Side-chain replacements in a minibinder against a Fundidesulfovibrio triphosphohydrolase-like protein

The surface covered by the binder combined a helix bearing exposed tryptophans, a group of lysines and arginines, and several neighbouring loops. It belonged to a deoxyguanosinetriphosphate triphosphohydrolase-like protein from Fundidesulfovibrio, and the 70-residue minibinder met it with helices 2, 3 and 4 and a C-terminal loop.

Target sequence: MRIPNRNDSLELLQSHQCDNPQRVAHSLAVAQLAMAIGQNLNARGLALDLELIEAAAILHDIRKGHPDHDRSGAELLRALDYHSTAAVVEVHTRLGGRTPAPDEPITEAEVVYIADKSYRRTNRVSIEDRYSIWKNTWKDNPERLESLTRGENRAKAVRERIEKALGQPLQDV

Starting binder sequence: MKTEEDYKEFVKELRELLEKYHTPEVVKYILDKGLWKHFLEKGKTPSEFLPVAIEEFFFGDWDELFVDVV

The predicted pose of the binder on its target:
Amino acid sequence: MRIPNRNDSLELLQSHQCDNPQRVAHSLAVAQLAMAIGQNLNARGLALDLELIEAAAILHDIRKGHPDHDRSGAELLRALDYHSTAAVVEVHTRLGGRTPAPDEPITEAEVVYIADKSYRRTNRVSIEDRYSIWKNTWKDNPERLESLTRGENRAKAVRERIEKALGQPLQDV
Amino acid sequence: MKTEEDYKEFVKELRELLEKYHTPEVVKYILDKGLWKHFLEKGKTPSEFLPVAIEEFFFGDWDELFVDVV
């Protein structure tokens, strides 16, 4: 499966998001963290595809500002034959609504997912702070709060899986 | 209690605000998802909803708000 290198990924991101420099900056911050996580995990014996992590992190919001940007971004990447990158981008916000079991291998999608959840725009935040701010916006809306609680529980479970493999807190990466 | 006219007036003003900077497709998507109704029912204005819509749709994970709504 063809994976765009860093320069090709950056060029593609700019061609779709050049009018929104904050979104480009967000994508680069996420890519830097995702790469740090992946490199540390591989130093401890995992075999994550760092080229895939970097490409998917740079490109995860390539269609942000459009309806269903996960799927739309994945469709764009598939049209360019970037199928493995598209698969990560398609699930980067919610991992398809599934929480990986404790005994499953850590995936590149999880690394991109948790790096993305560690930022609001370009500001590094904890999972708890990210969801606390978000839940406050919807504090009087039980359906939205239920959805956000499910998302927070998933993010915490993925953080626990990654921290066990890292041997250190995610916030120290 | 909010009336049908209140909903129509809210949508009209919100659509005008959104159309300044967004395509009809995006405007329709935001209106159809209905998050603005929560603000109307709390006595908030379209101008108060707009920054929430921008943050959630353009910088946040809008779709995560709807995990239980297909």
């Amino acid at each position: 499966m063809r994976i765009p290198n860093r320069n090709d990924s950056l060029e593609l991101l700019q061609s779709h998001q050049c009018d929104n420099p904050q979104r480009v900056a967000h994508s680069l911050a996420v890519a830097q963290l995702a790469m740090a996580i992946g490199q540390n995990l591989n130093a401890r014996g995992l075999a994550l595809d760092l080229e895939l992590i970097e490409a998917a992190a740079i490109l995860h919001d390539i269609r942000k500002g459009h309806p269903d940007h996960d799927r739309s971004g994945a469709e764009l990447l598939r049209a360019l034959d970037y199928h493995s990158t598209a698969a990560v981008v398609e699930v980067h916000t919610r991992l398809g609504g599934r929480t990986p079991a404790p005994d499953e291998p850590i995936t590149e999608a999880e690394v991109v997912y948790i790096a993305d959840k560690s930022y609001r725009r370009t500001n590094r935040v904890s999972i708890e702070d990210r969801y606390s701010i978000w839940k406050n916006t919807w504090k009087d809306n039980p359906e939205r709060l239920e959805s956000l609680t499910r998302g927070e529980n998933r993010a915490k479970a993925v953080r626990e899986r990654i921290e066990k493999a890292l041997g250190q807190p995610l916030q120290d990466v | 209690m909010k009336t049908e006219e209140d909903y129509k007036e809210f949508v009209k003003e919100l659509r005008e605000l959104l159309e300044k900077y967004h395509t009809p497709e995006v405007v329709k998507y935001i209106l159809d998802k209905g998050l603005w109704k929560h603000f109307l029912e709390k006595g908030k204005t379209p101008s108060e909803f707009l920054p929430v819509a921008i943050e959630e749709f353009f910088f946040g994970d809008w779709d995560e708000l709807f995990v239980d709504v297909v």

All structures and outcomes reflect how a prediction model saw the interface, and none was measured in a laboratory. Each trial made one replacement in the reference, meaning the best design up to that point, and was compared with it. The starting binder was the first reference.

In the first trial, Phe59Tyr left predicted affinity about the same. Either ring, in binder helix 4, rested against target Arg121, and the added hydroxyl found no new partner. Phenylalanine was retained.

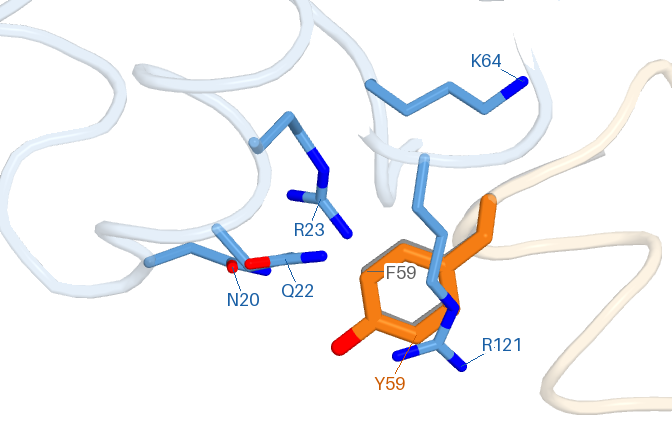
Phe59Tyr is shown with the old side chain in gray, the new one in orange, and target Asn20, Gln22, Arg23, Lys64 and Arg121 in blue. Each close-up shows one of several predicted models, with close polar atoms joined by dashes; only those that persist from model to model count as bonds in the text.

Glu25Tyr, in helix 2, was predicted to be tolerated, with no clear benefit, and was not adopted. Tyrosine lay against target Pro67 as glutamate had, while binder Phe66 lost its contact with target Arg144. An aromatic ring seemed to offer this part of the target nothing extra.

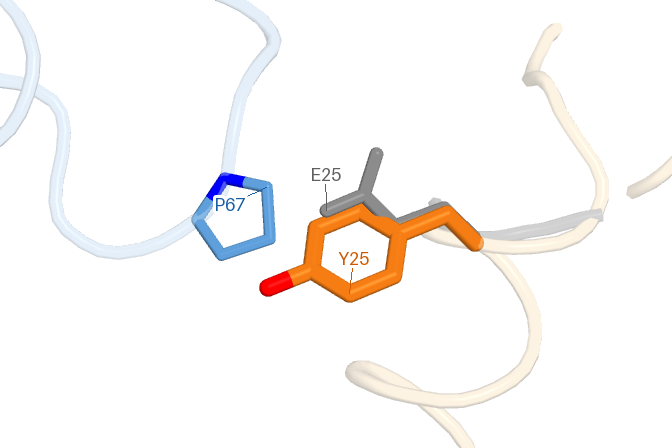
Glu25Tyr is shown beside target Pro67.

With Glu64Ser, in the C-terminal loop, the binder was predicted to bind more weakly. Glutamate had formed a salt bridge with target Lys117, hydrogen-bonded to Tyr131 and packed against Tyr131 and Trp134. The variant could not be placed reliably, so its contacts were unknown, but a short, neutral serine probably lacked the reach and charge for this site. Glutamate stayed.

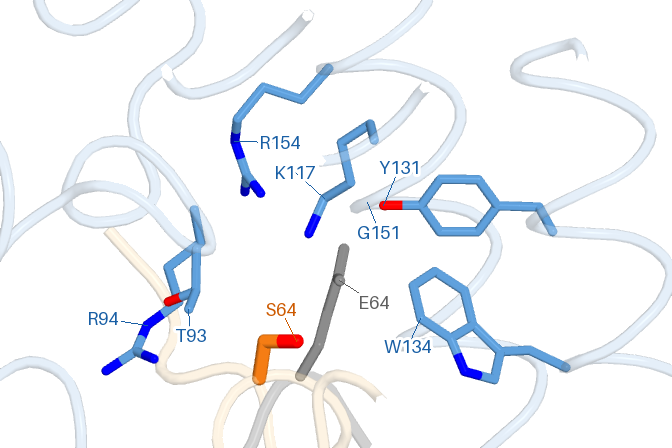
Glu64Ser is shown among target residues including Lys117, Tyr131 and Trp134.

Leu65Ile, at the next loop position, underperformed in silico and was set aside. Leucine had nestled among target Trp134, Trp138, Arg144 and Leu148, with backbone hydrogen bonds to Arg144 and Ser147. No trustworthy arrangement emerged for the variant. Since the isomers are similarly hydrophobic, shape was the likely cause: isoleucine branches next to the backbone and may have fitted poorly.

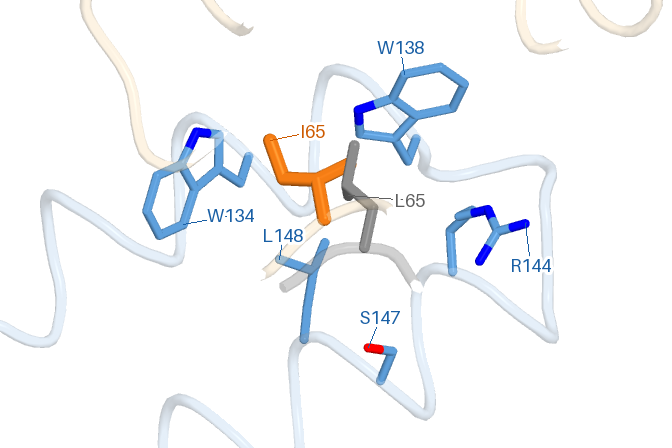
Leu65Ile is shown with target Trp134, Trp138, Arg144, Ser147 and Leu148.

Phe58Asp, in helix 4, increased predicted affinity. Phenylalanine had touched target Gly65 and made a backbone hydrogen bond to Arg23. Aspartate kept that bond and added a salt bridge to the same arginine, a pairing that apparently outweighed the lost ring contact. Binder Glu25 and Phe66 also ceased to touch target Pro67 and Arg144, respectively. This variant became the reference.

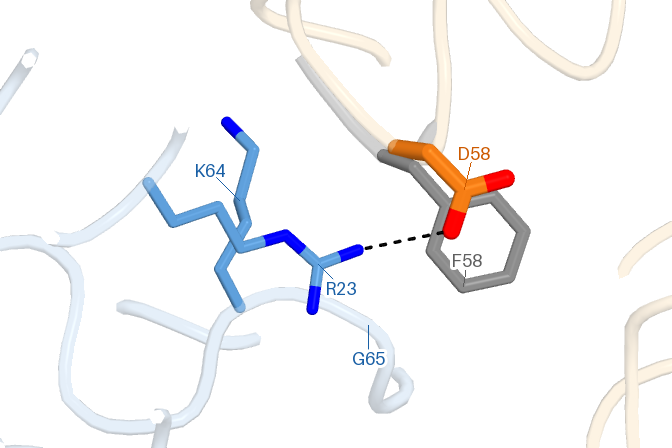
Phe58Asp is shown with target Arg23, Lys64 and Gly65.

Glu56Leu, also in helix 4, was predicted to bind more tightly and was carried forward alongside Phe58Asp. Glutamate had packed against target Trp134 and hydrogen-bonded to it, whereas leucine only packed. Elsewhere, binder Phe39, Glu55 and Phe66 gained contacts with target Thr137, Trp134 and Arg144, respectively. A nonpolar side chain probably suited the tryptophan surface because drawing a carboxylate out of water can cost more than a hydrogen bond repays.

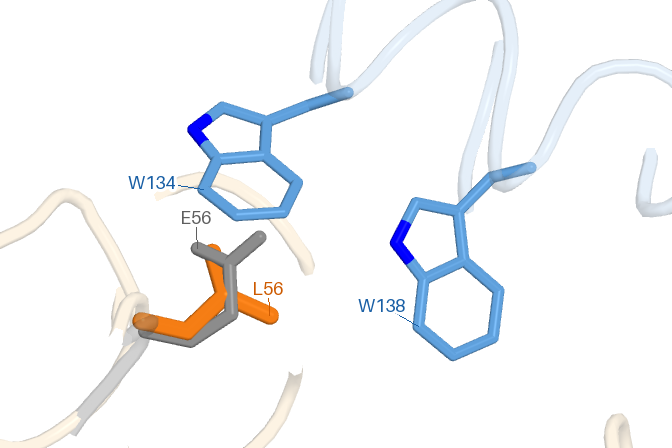
Glu56Leu is shown beside target Trp134 and Trp138.

At the same position, Leu56Asp caused a large decrease in predicted affinity. Aspartate still touched target Trp134, but binder Glu55 no longer did, and binder Phe57 parted from target His66. Leucine had now outperformed both acidic residues in silico, supporting the inference that this spot favored nonpolar packing. It remained in the reference.

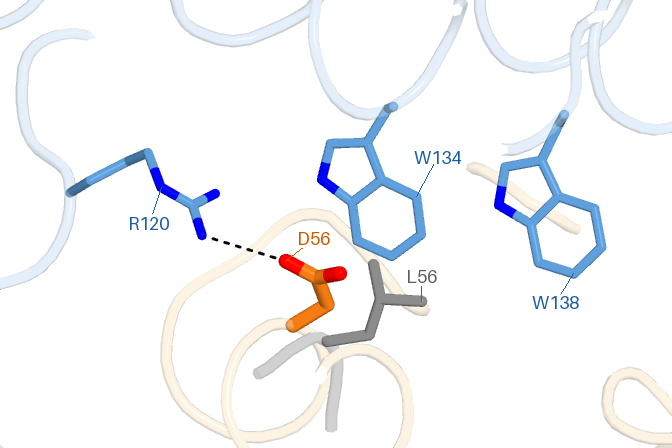
Leu56Asp is shown with target Arg120, Trp134 and Trp138.

Asp68Gln, near the binder's C-terminus, performed about as well as the reference in silico and was not kept. Aspartate had formed salt bridges with target Arg94 and Arg154. Glutamine instead hydrogen-bonded to Arg94 and the backbone of target Gly97, and lay against Arg94 and Gly96. Either the new contacts made up for the old ones or this position contributed little.

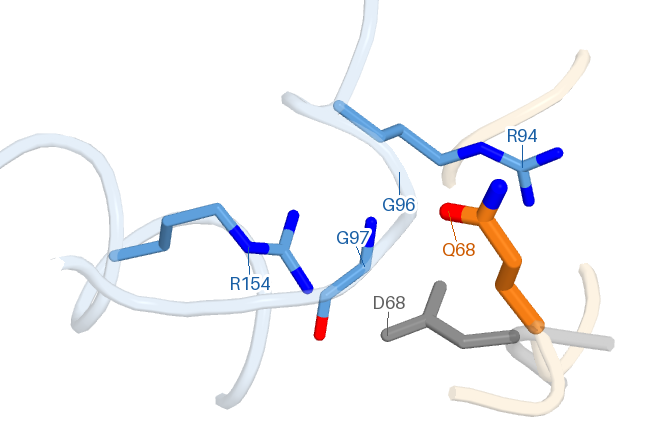
Binder Asp68Gln is shown with target Arg94, Gly96, Gly97 and Arg154.

After Lys42Gln, in helix 3, predicted affinity was essentially unchanged. Lysine's salt bridge with target Asp140 gave way to a glancing contact. The charge pair thus appeared dispensable, as is often the case where water competes for the partners. The reference kept its lysine.

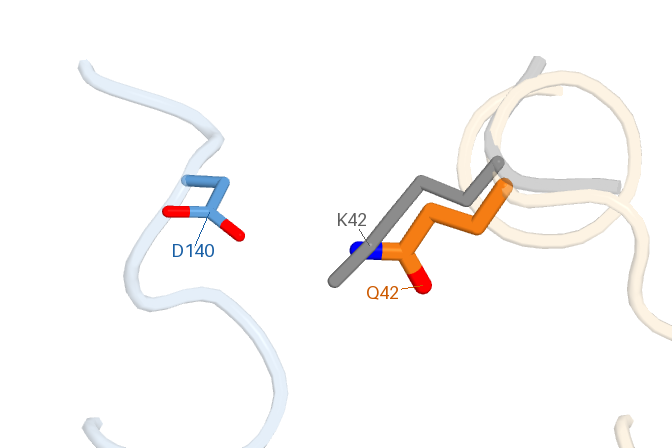
Lys42Gln is shown beside target Asp140.

Asp63Ser, in the C-terminal loop, was predicted to be damaging and was dropped. Aspartate had sat near the like charges of target Asp68 and Asp70, while serine only grazed target Thr93 and Arg94. Elsewhere, binder Tyr29 gained a hydrogen bond to target Asp68, and binder Lys42 lost its salt bridge. Removing an apparent repulsion might have been expected to help, and the contacts did not explain the result.

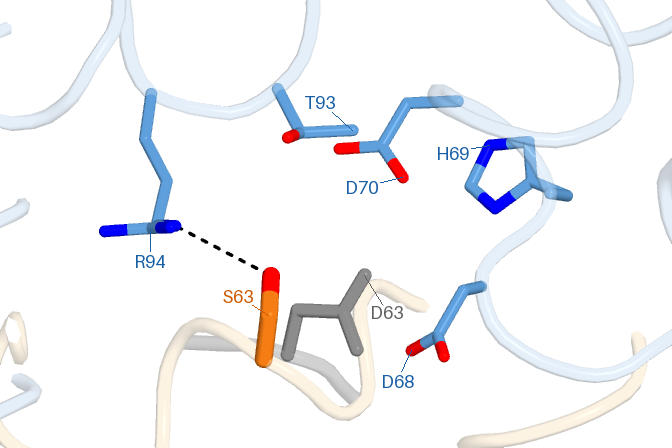
Asp63Ser is shown with target Asp68, His69, Asp70, Thr93 and Arg94.

The Gly60Ile variant, altered just after helix 4, was predicted to bind far more weakly. Isoleucine preserved the backbone hydrogen bond to target Lys64 and added packing against Trp134. However, binder Asp61 lost its salt bridge to target Arg130, and binder Leu65 its packing against target Arg144. Glycine, which was retained, may have allowed a backbone turn or close fit that a branched side chain disturbed.

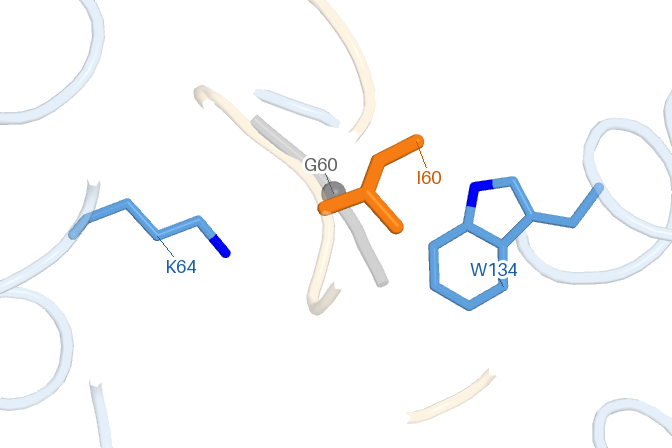
Gly60Ile is shown with target Lys64 and Trp134.

Leu65Arg underperformed by a wide margin in silico and was discarded. In the reference, leucine lay against target Trp138, Arg144 and Leu148 and made a backbone hydrogen bond to Arg144. The variant's placement was too uncertain to assign contacts. A positive charge was plausibly unwelcome among nonpolar side chains and next to a target arginine.

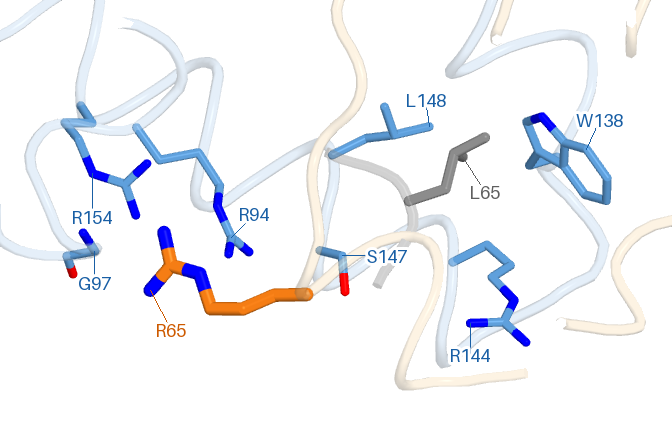
Leu65Arg is shown laid onto the reference's pose, with target residues including Trp138, Arg144 and Leu148.

With Asp61His, also in the C-terminal loop, predicted affinity decreased sharply. Aspartate's salt bridges to target Lys117 and Arg130 disappeared, and histidine leaned on target Trp134 instead. The ring contact was apparently a poor substitute for a negative charge facing this basic patch, and aspartate stayed.

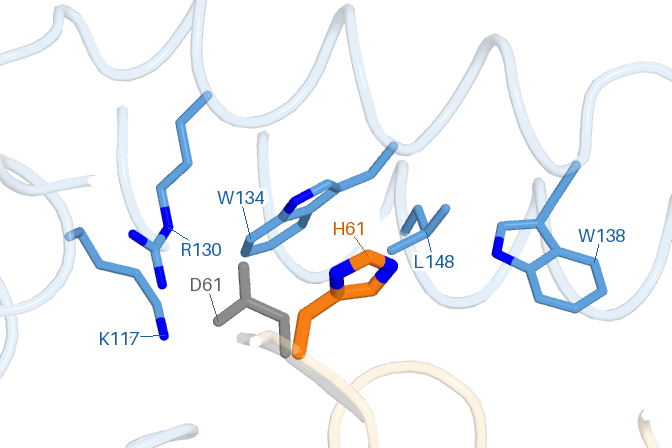
Asp61His is shown among target residues including Lys117, Arg130 and Trp134.

Asp68Glu in the binder was predicted to be tolerated but did not displace the reference. Glutamate kept the charge, yet it merely rested against target Arg94, without the salt bridges to Arg94 and Arg154. Taken with the glutamine trial, this suggested that those bridges added little.

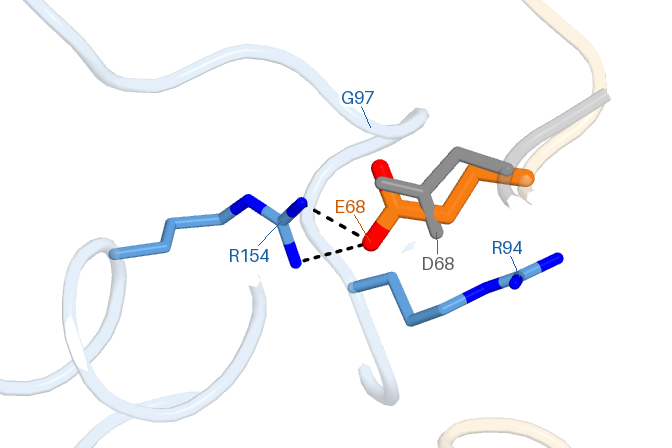
Binder Asp68Glu is shown with target Arg94, Gly97 and Arg154.

Phe59Gly was predicted to be severely damaging and was not adopted. In the reference the ring lay against target Arg23 and Arg121, whereas glycine scarcely reached target Lys64 and Arg130. Binder Asp58 also lost its backbone hydrogen bond to Arg23. Given that tyrosine had been tolerated, the likely cause was the missing ring, although glycine may also have loosened the end of helix 4.

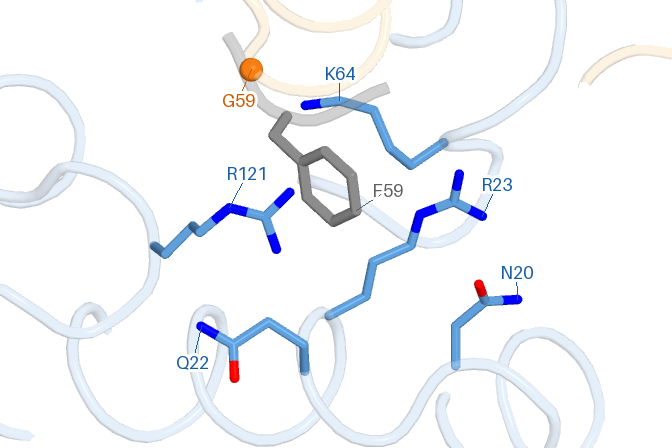
Phe59Gly is shown with target Asn20, Gln22, Arg23, Lys64 and Arg121.

Leu35Phe, in helix 3, greatly decreased predicted affinity. Phenylalanine touched target Trp138 and Arg144 just as leucine had, but binder Leu65 lost its packing against those residues and its backbone hydrogen bond to Arg144. The larger ring seemed to crowd the binder's own loop off a shared surface. Leucine was kept.

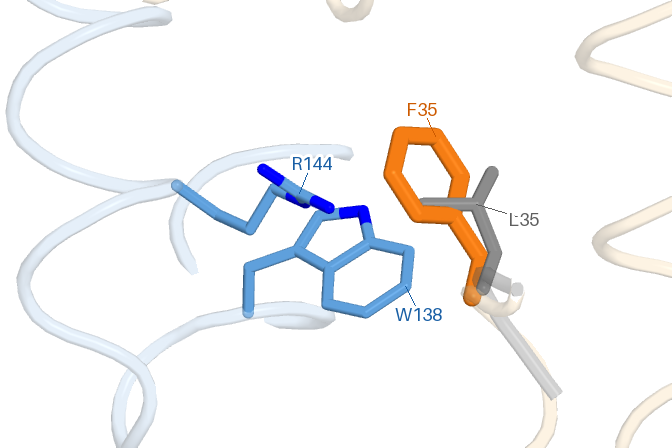
Leu35Phe is shown beside target Trp138 and Arg144.

Leu65Phe outperformed the reference in silico and replaced it. Phenylalanine preserved leucine's contacts with target Trp138, Arg144 and Leu148, including the backbone hydrogen bond, and also reached Trp134. Binder Val52 gained packing against Trp134 and Trp138, and binder Leu56 against Trp138, while binder His38 lost touch with target Asp140. A flat, uncharged ring probably filled out this nonpolar cluster in a way that isoleucine and arginine could not.

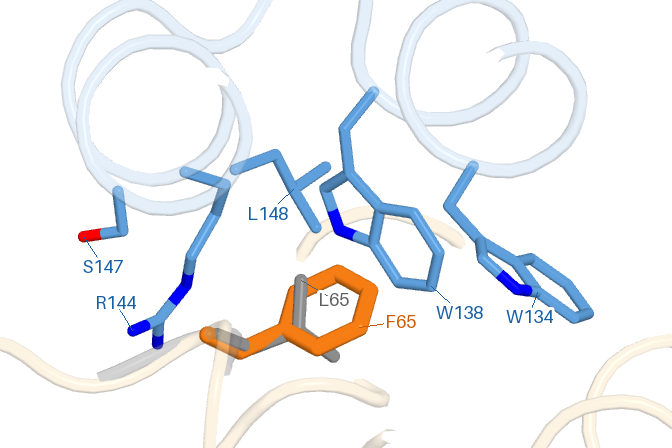
Leu65Phe is shown with target Trp134, Trp138, Arg144, Ser147 and Leu148.

The best design overall carried Glu56Leu/Phe58Asp/Leu65Phe. It was predicted to bind far more tightly than the starting binder, and its interface was modelled with confidence.

Final binder sequence: MKTEEDYKEFVKELRELLEKYHTPEVVKYILDKGLWKHFLEKGKTPSEFLPVAIELFDFGDWDEFFVDVV

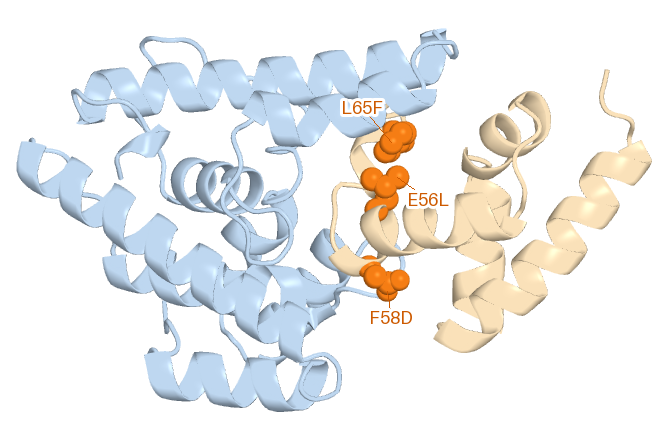
The whole final complex is shown with the target in pale blue, the binder in pale orange and the Glu56Leu/Phe58Asp/Leu65Phe side chains as orange spheres.

Overall, the predictions favored well-fitted nonpolar side chains around target Trp134, Trp138 and Leu148, namely leucine at binder positions 35 and 56 and phenylalanine at 65. Beside this cluster they favored acidic residues facing the target's basic ones: binder Asp58 with target Arg23, binder Asp61 with target Lys117 and Arg130, and binder Glu64 with target Lys117 and the nearby Tyr131. They also favored an aromatic ring at binder position 59, glycine at 60 and, for unclear reasons, aspartate over serine at 63. Binder positions 25, 42 and 68 were indifferent to the replacements tried, so not every modelled salt bridge mattered. The binder changes to avoid, according to the predictions, were an acidic residue at 56, isoleucine or arginine at 65, added bulk at 35 or 60, loss of the ring at 59, and loss of the carboxylate at 61 or 64.